The target is a 4-fold beta flower domain-containing protein from Hymenobacter.

Target sequence: MKTKVYRWNGQYFGFIYNDRLFDKNSKYLGWIDGGEVWQKNGHYLGEIVDECYILRRVNMAARAVRAVRATPAVPAVPAAPAARAARAARASTVDALDQY

Starting nanobody, numbered sequentially along the chain: QVQLQESGGGLVQAGGSLRLSCAASGTIFPDYYLGWYRQAPGKERELVAGISPRGNTNYADSVKSRFTISRDNAKNTVYLQMNSLKPEDTAVYYCAAANLRYDTGIYWGQGTQVTVSS

Folding the sequences together gives this model.
Amino acid sequence: MKTKVYRWNGQYFGFIYNDRLFDKNSKYLGWIDGGEVWQKNGHYLGEIVDECYILRRVNMAARAVRAVRATPAVPAVPAAPAARAARAARASTVDALDQY
Amino acid sequence: QVQLQESGGGLVQAGGSLRLSCAASGTIFPDYYLGWYRQAPGKERELVAGISPRGNTNYADSVKSRFTISRDNAKNTVYLQMNSLKPEDTAVYYCAAANLRYDTGIYWGQGTQVTVSS
């Protein structure tokens, strides 16, 4: 099952499939482990919030780099869902997807 | 390494305006979240405004509509335009930068004092 992921502003961004994060064109970006999201370069990305958003806390110490995981097979590009309403800003966090 | 240097602080009457600047060295801004924080005596440092790599902004409720954050990537500089200043805005203001792609923690400037007289 492909779980749709949105930017904090409500724009459709991409999806999670088999604990791997992809953009809307099925470009592999990283993996999920215990509610944390890690970039394909092994650096921490952020936390999953409300199942379909990814926020980075900017008031915390840096996380240790993790070993890079194998690149997954490219999944089929899913149909894009409708946009959602923008979310109110949360203190000391940023949309981790904003770098993409 | 990122080094941050704030400028533009000072003394201003209530209702007045100031523009803070923060120049960064040794970085390429496209991947950085940039922010302004402030700390009044006896209080914890708090977020005032932030701007993401794609230009999305967020503000503390206490400064919303009065303060505007912007960035100039060509000059490696972030700005905070502060309008309608109040005595409660008195604090040391710190520039902050965090790389979202390569998590190395948060870089802080040395701070600039803003004092708003009644």

All structures and outcomes described here are computational predictions, plausible but not verified by experiment.

## Round 1: L100->A

Q: What does L100->A in the binder's CDR3 do?

A: It ranks worse than the starting design, which remains the baseline. Leucine lies against target R56, V94 and Q99, while its backbone hydrogen-bonds to Q39, R56 and Q99. With alanine, the model cannot place the binder reliably, suggesting that the larger hydrophobic side chain helps anchor the loop.

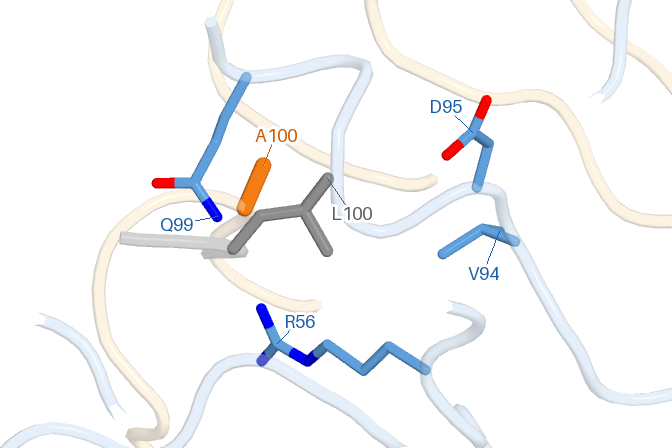
Binder L100->A near target R56, V94, D95 and Q99, with the old side chain in gray, the new one in orange and target residues in blue. The close-ups each come from a single predicted structure, whose polar contacts are dashed; the text goes by what most predictions agree on, which may be fewer bonds.

## Round 2: S52->A

Q: How does S52->A in the binder's CDR2 fare?

A: Predicted binding is weaker, so serine stays. Its hydroxyl hydrogen-bonds to target D98, which alanine's methyl group cannot do. The variant has no dependable binding arrangement, so this bond probably helps position CDR2.

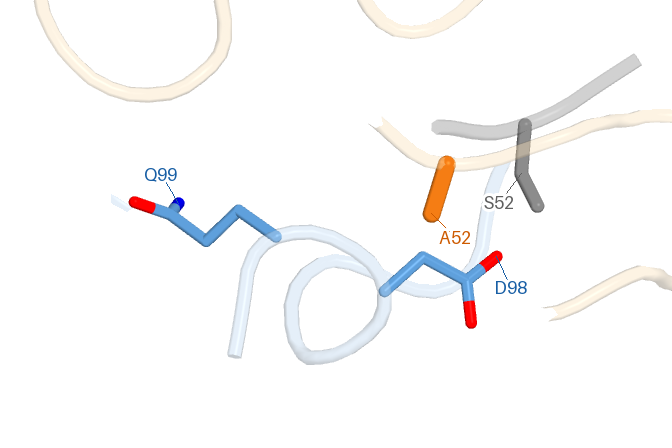
Binder S52->A near target D98 and Q99.

## Round 3: Y33->F

Q: What follows from Y33->F in the binder's CDR1?

A: Computed binding goes up, and F33 enters the baseline. Both rings rest on target V58 and V94. The tyrosine hydroxyl has no hydrogen-bond partner on the target, so a plain hydrophobic ring likely suits these valines better.

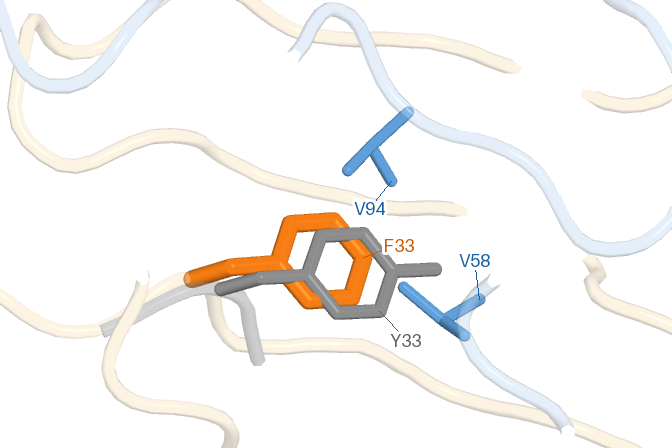
Binder Y33->F near target V58 and V94.

## Round 4: I28->T/R101->K

Q: What is the effect of I28->T/R101->K, in the binder's CDR1 and CDR3?

A: The predicted effect is negative, and neither mutation is kept. In the baseline, I28 has no lasting contact with the target, and R101 bonds to target Q39 and N41 through its backbone, as lysine could too. The variant's placement is uncertain, and the old contacts do not reveal which mutation is responsible.

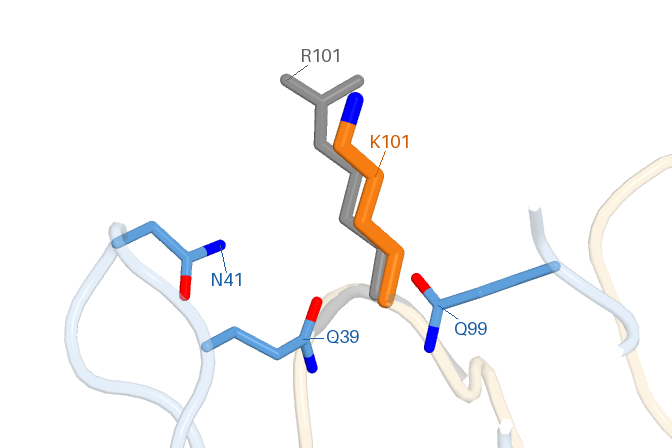
Binder R101->K near target Q39, N41 and Q99.

## Round 5: P30->S/A98->L/R101->K

Q: How does P30->S/A98->L/R101->K, in the binder's CDR1 and CDR3, compare with the baseline?

A: It ranks far better, and all three mutations are carried forward. Binder position 30 has no steady target contact either way. L98 just reaches target R56 and V94, which alanine did not, and K101 preserves the backbone bonds to Q39 and N41. Binder R54, L100 and D103 also gain packing against target Q99, A96 and R56, respectively.

Leucine may fill a gap at the edge of the interface, but no single mutation can take the credit. Lysine at 101, also present in round 4, is at least compatible with a better design.

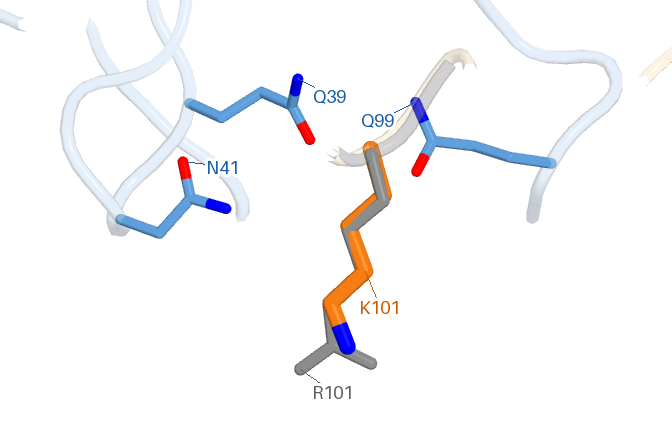
Binder R101->K near target Q39, N41 and Q99.

## Round 6: L98->W/D103->F

Q: What happens with L98->W/D103->F in the binder's CDR3?

A: Computed binding goes down sharply, and the baseline stands. W98 packs against target V58 and V94, and F103 against R56, A61 and A62. However, aspartate's salt bridge to target R56 disappears, along with its hydrogen bonds to H43 and R63. The added hydrophobic contact may not repay these polar losses, or either ring may be too bulky for the loop.

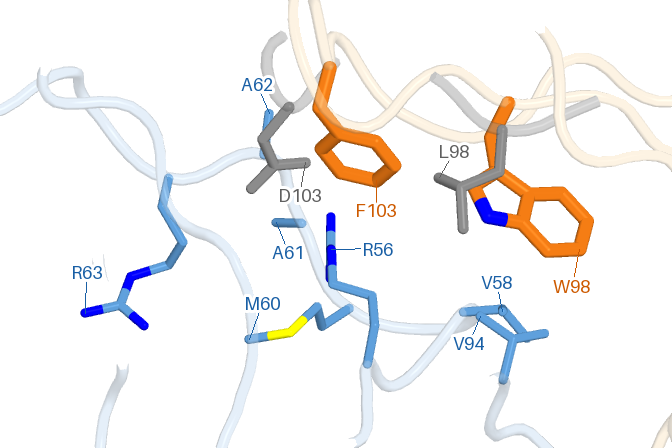
Binder L98->W/D103->F near target R56, V58, A61, A62, R63 and V94.

## Round 7: I28->T/Y32->N/P53->I

Q: What comes of I28->T/Y32->N/P53->I, in the binder's CDR1 and CDR2?

A: The variant ranks worse and is set aside. Binder positions 28 and 32 make no steady target contact before or after. I53 keeps proline's packing against target Q99 and adds a backbone bond to D98, but neighbouring binder R54 loses its packing with Q99 and Y100.

Removing proline may loosen CDR2. I28->T also appears in round 4, but it is never tested alone, so the cause remains open.

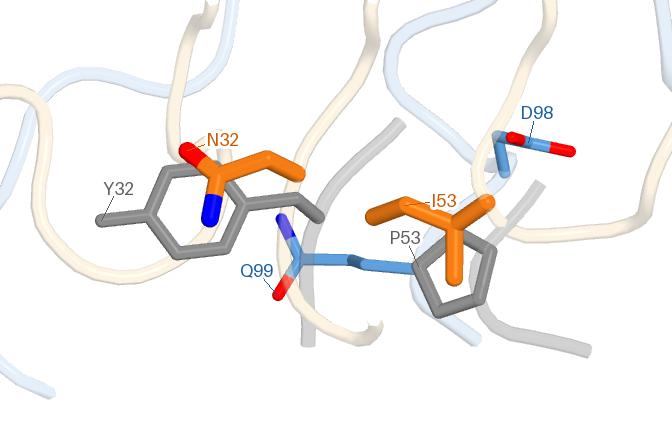
Binder Y32->N/P53->I with target D98 and Q99.

## Round 8: Y102->F

Q: What does Y102->F in the binder's CDR3 do?

A: It is predicted to be tolerated, ranking about the same, and the baseline keeps tyrosine. Either ring lies against target H43, so the hydroxyl seems dispensable. Binder L100 loses its contact with target A96 at no evident cost.

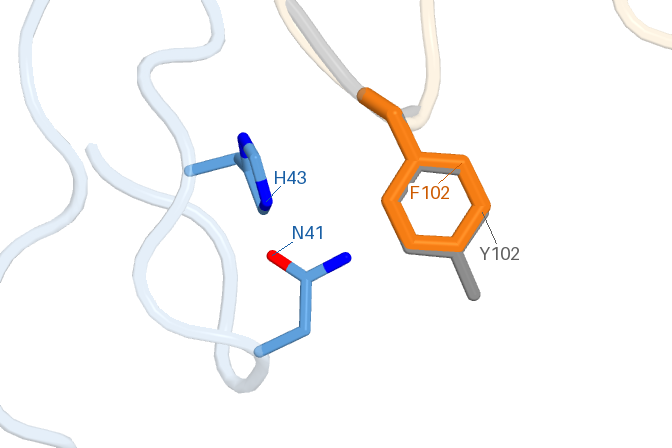
Binder Y102->F near target N41 and H43.

## Round 9: L100->F

Q: How does L100->F in the binder's CDR3 fare?

A: The mutation is predicted to be damaging, and leucine stays. Phenylalanine still touches target R56 and Q99, and meets V94 in place of A96 and D98. Its backbone keeps the bond to Q39 but loses those to R56 and Q99, and gains elsewhere do not compensate. Together with round 1, this suggests a site sized for leucine, where alanine is too small and a ring displaces the backbone.

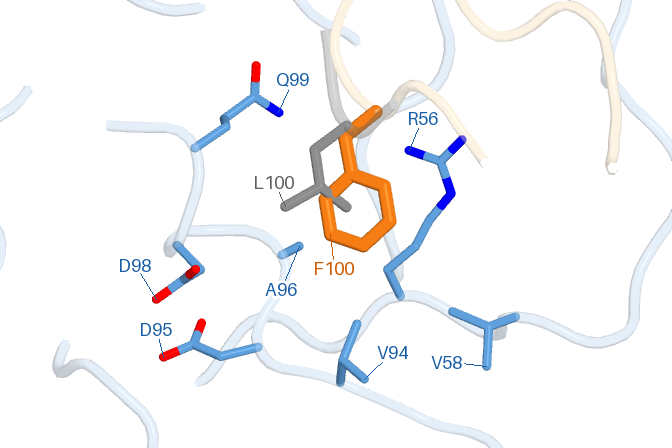
Binder L100->F near target R56, V94, A96, D98 and Q99.

## Round 10: L100->K/D103->Y/G105->I

Q: What is the effect of L100->K/D103->Y/G105->I in the binder's CDR3?

A: Predicted binding is much weaker, and none of the mutations is kept. The model finds no convincing fit, so only the old contacts offer clues. Lysine brings a positive charge where leucine lay against target R56, and tyrosine cannot form aspartate's salt bridge to that arginine. Isoleucine adds bulk where glycine grazed target M60 and A62. Any of these could be responsible.

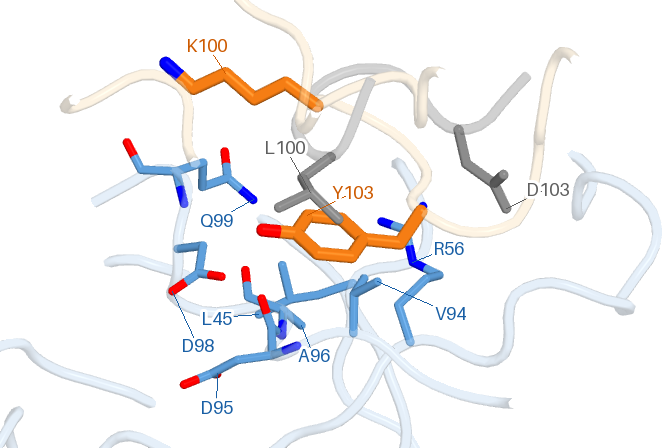
Binder L100->K/D103->Y, laid onto the earlier design's pose, near target L45, R56, V94, A96, D98 and Q99.

## Round 11: D103->E/I106->D

Q: What follows from D103->E/I106->D in the binder's CDR3?

A: It ranks far worse, leaving the baseline unchanged, and the binder's position becomes uncertain. Glutamate keeps the charge, but may be too long for the space aspartate occupies among target Y44, R56 and A62. At binder position 106, a charged group replaces a hydrophobic side chain that rested on target V58, probably a poor match. The two effects cannot be separated.

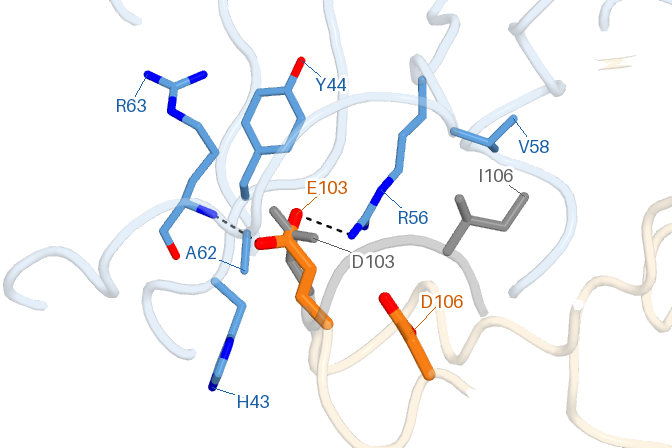
Binder D103->E/I106->D near target H43, Y44, R56, V58, A62 and R63.

## Round 12: I106->L

Q: How does I106->L in the binder's CDR3 compare with the baseline?

A: It is predicted to be advantageous, and L106 is adopted. Leucine only brushes target V58, where isoleucine packed against it. Meanwhile, binder F33 gains packing on V58, framework Y37 bonds to the V58 backbone, and S52 bonds to target D98. Binder R54 loses some packing, and L100 loses its backbone bond to target R56. Leucine's shape may let V58 settle against other binder residues, though these mixed changes give no firm explanation.

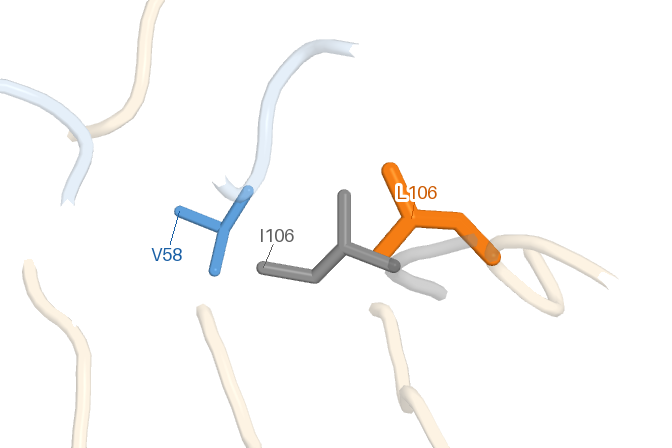
Binder I106->L near target V58.

## Round 13: G55->D/D103->S

Q: What happens with G55->D/D103->S, in the binder's CDR2 and CDR3?

A: Predicted binding is stronger, and both mutations join the baseline. Binder position 55 makes no steady target contact in either form. S103 gives up the salt bridge to target R56 but keeps the backbone bond to H43. It adds a side-chain bond to H43, packs against H43, Y44 and R63, and pairs backbone to backbone with R63. The backbones of binder L100 and Y102 also gain bonds to R56.

A small polar residue may let the loop sit closer, although a contribution from D55 cannot be excluded. The salt bridge is evidently not essential.

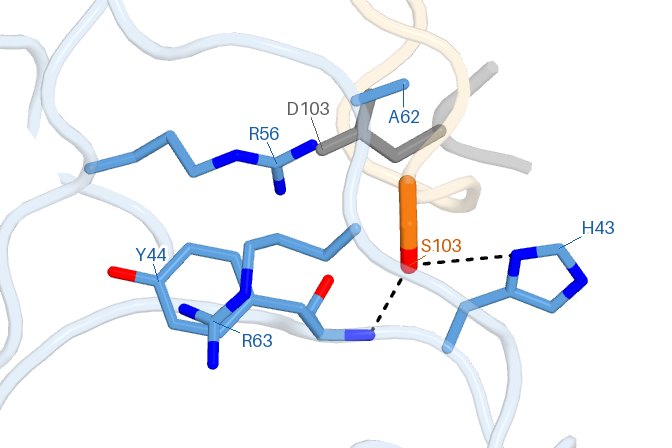
Binder D103->S near target H43, Y44, R56, A62 and R63.

## Round 14: T104->S

Q: What does T104->S in the binder's CDR3 do?

A: The predicted effect is about neutral, and threonine is retained. Threonine skims target A62, and serine skims both A62 and R56, so the methyl group seems to matter little at this peripheral site. Binder S103 loses its side-chain bond to target H43 without an apparent penalty.

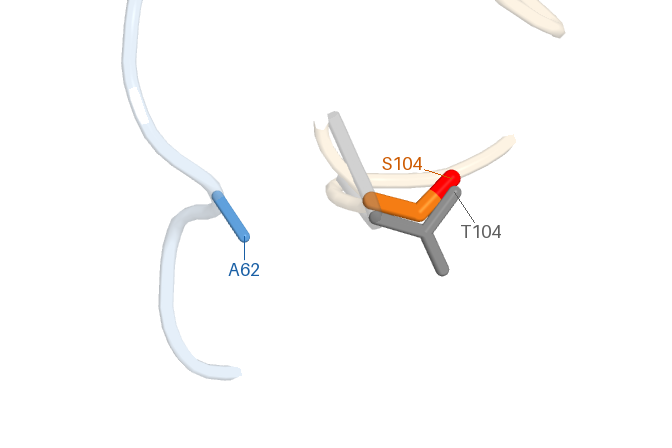
Binder T104->S near target A62.

## Round 15: S103->T

Q: What comes of S103->T in the binder's CDR3?

A: Computed binding goes down steeply, so serine stays. Threonine keeps the backbone bonds and the packing around target H43, Y44 and R63, but its hydroxyl bonds to the R63 backbone instead of H43. Binder Y37 also loses its bond to target V58.

The H43 bond was lost harmlessly in round 14, so it is unlikely to explain the drop by itself. Threonine's extra methyl group may crowd a tight site, consistent with the poor showing of variants carrying phenylalanine, tyrosine or glutamate here.

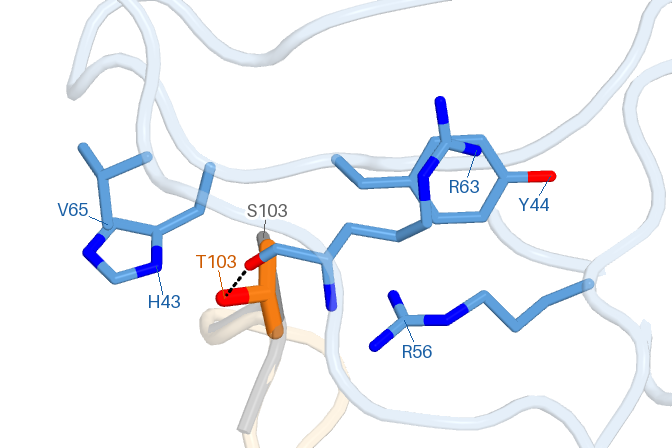
Binder S103->T near target H43, Y44, R56, R63 and V65.

## Round 16: L98->I

Q: How does L98->I in the binder's CDR3 fare?

A: It ranks far worse, and leucine is kept. Both side chains make only glancing contact with target R56 and V58. Binder L106 gains packing on V58, while Y37 loses its bond to the V58 backbone. Isoleucine branches closer to the main chain and may shift the base of the loop, but the contacts do not account for so large a drop.

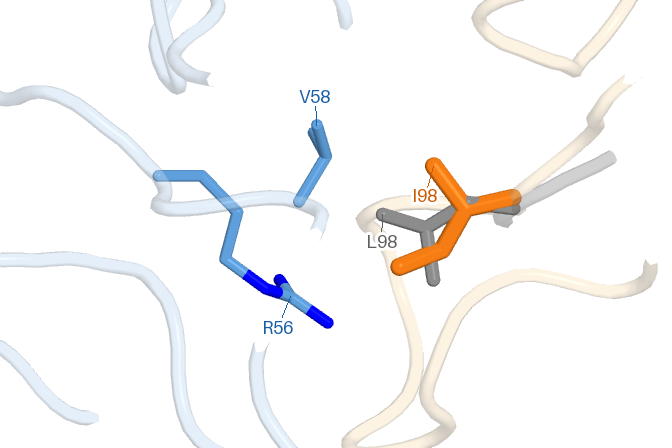
Binder L98->I near target R56 and V58.

## What this target wants from a binder

The best design is the baseline from round 13, carrying P30->S/Y33->F/G55->D/A98->L/R101->K/D103->S/I106->L. It ranks far better than the start, and its interface is predicted with confidence.

Final sequence: QVQLQESGGGLVQAGGSLRLSCAASGTIFSDYFLGWYRQAPGKERELVAGISPRDNTNYADSVKSRFTISRDNAKNTVYLQMNSLKPEDTAVYYCAALNLKYSTGLYWGQGTQVTVSS

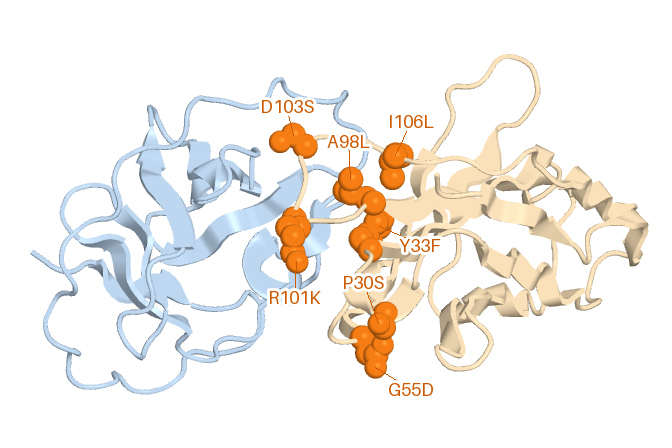
The final complex, with the target in pale blue, the binder in pale orange and side chains that differ from the start as orange spheres.

The predictions favor a CDR3 whose backbone, from positions 100 to 103, can hydrogen-bond to target Q39, N41, H43, R56, R63 and Q99. Leucine suits binder position 100, against target R56, V94 and Q99. Lysine is accommodated at 101, either tyrosine or phenylalanine can cover target H43 from 102, and the small, polar serine is the preferred residue at 103.

Around target V58 and V94, the predictions favor hydrophobic side chains of particular shapes: phenylalanine at binder position 33, and leucine over isoleucine at both 98 and 106. Binder Y37 adds a hydrogen bond to the V58 backbone.

Target D98 appears to want hydrogen-bond donors, supplied by binder S52 and N56, with P53 and R54 packed alongside. Binder N58 bonds to the backbone of target R90 and T93, though it is never varied.

The predictions argue against removing the hydroxyl at binder position 52, putting alanine or a ring at 100, or adding a branch at 103. Large residues at 98 or 103 and charges at 100 or 106 also look unfavorable, although they are tested only alongside other mutations.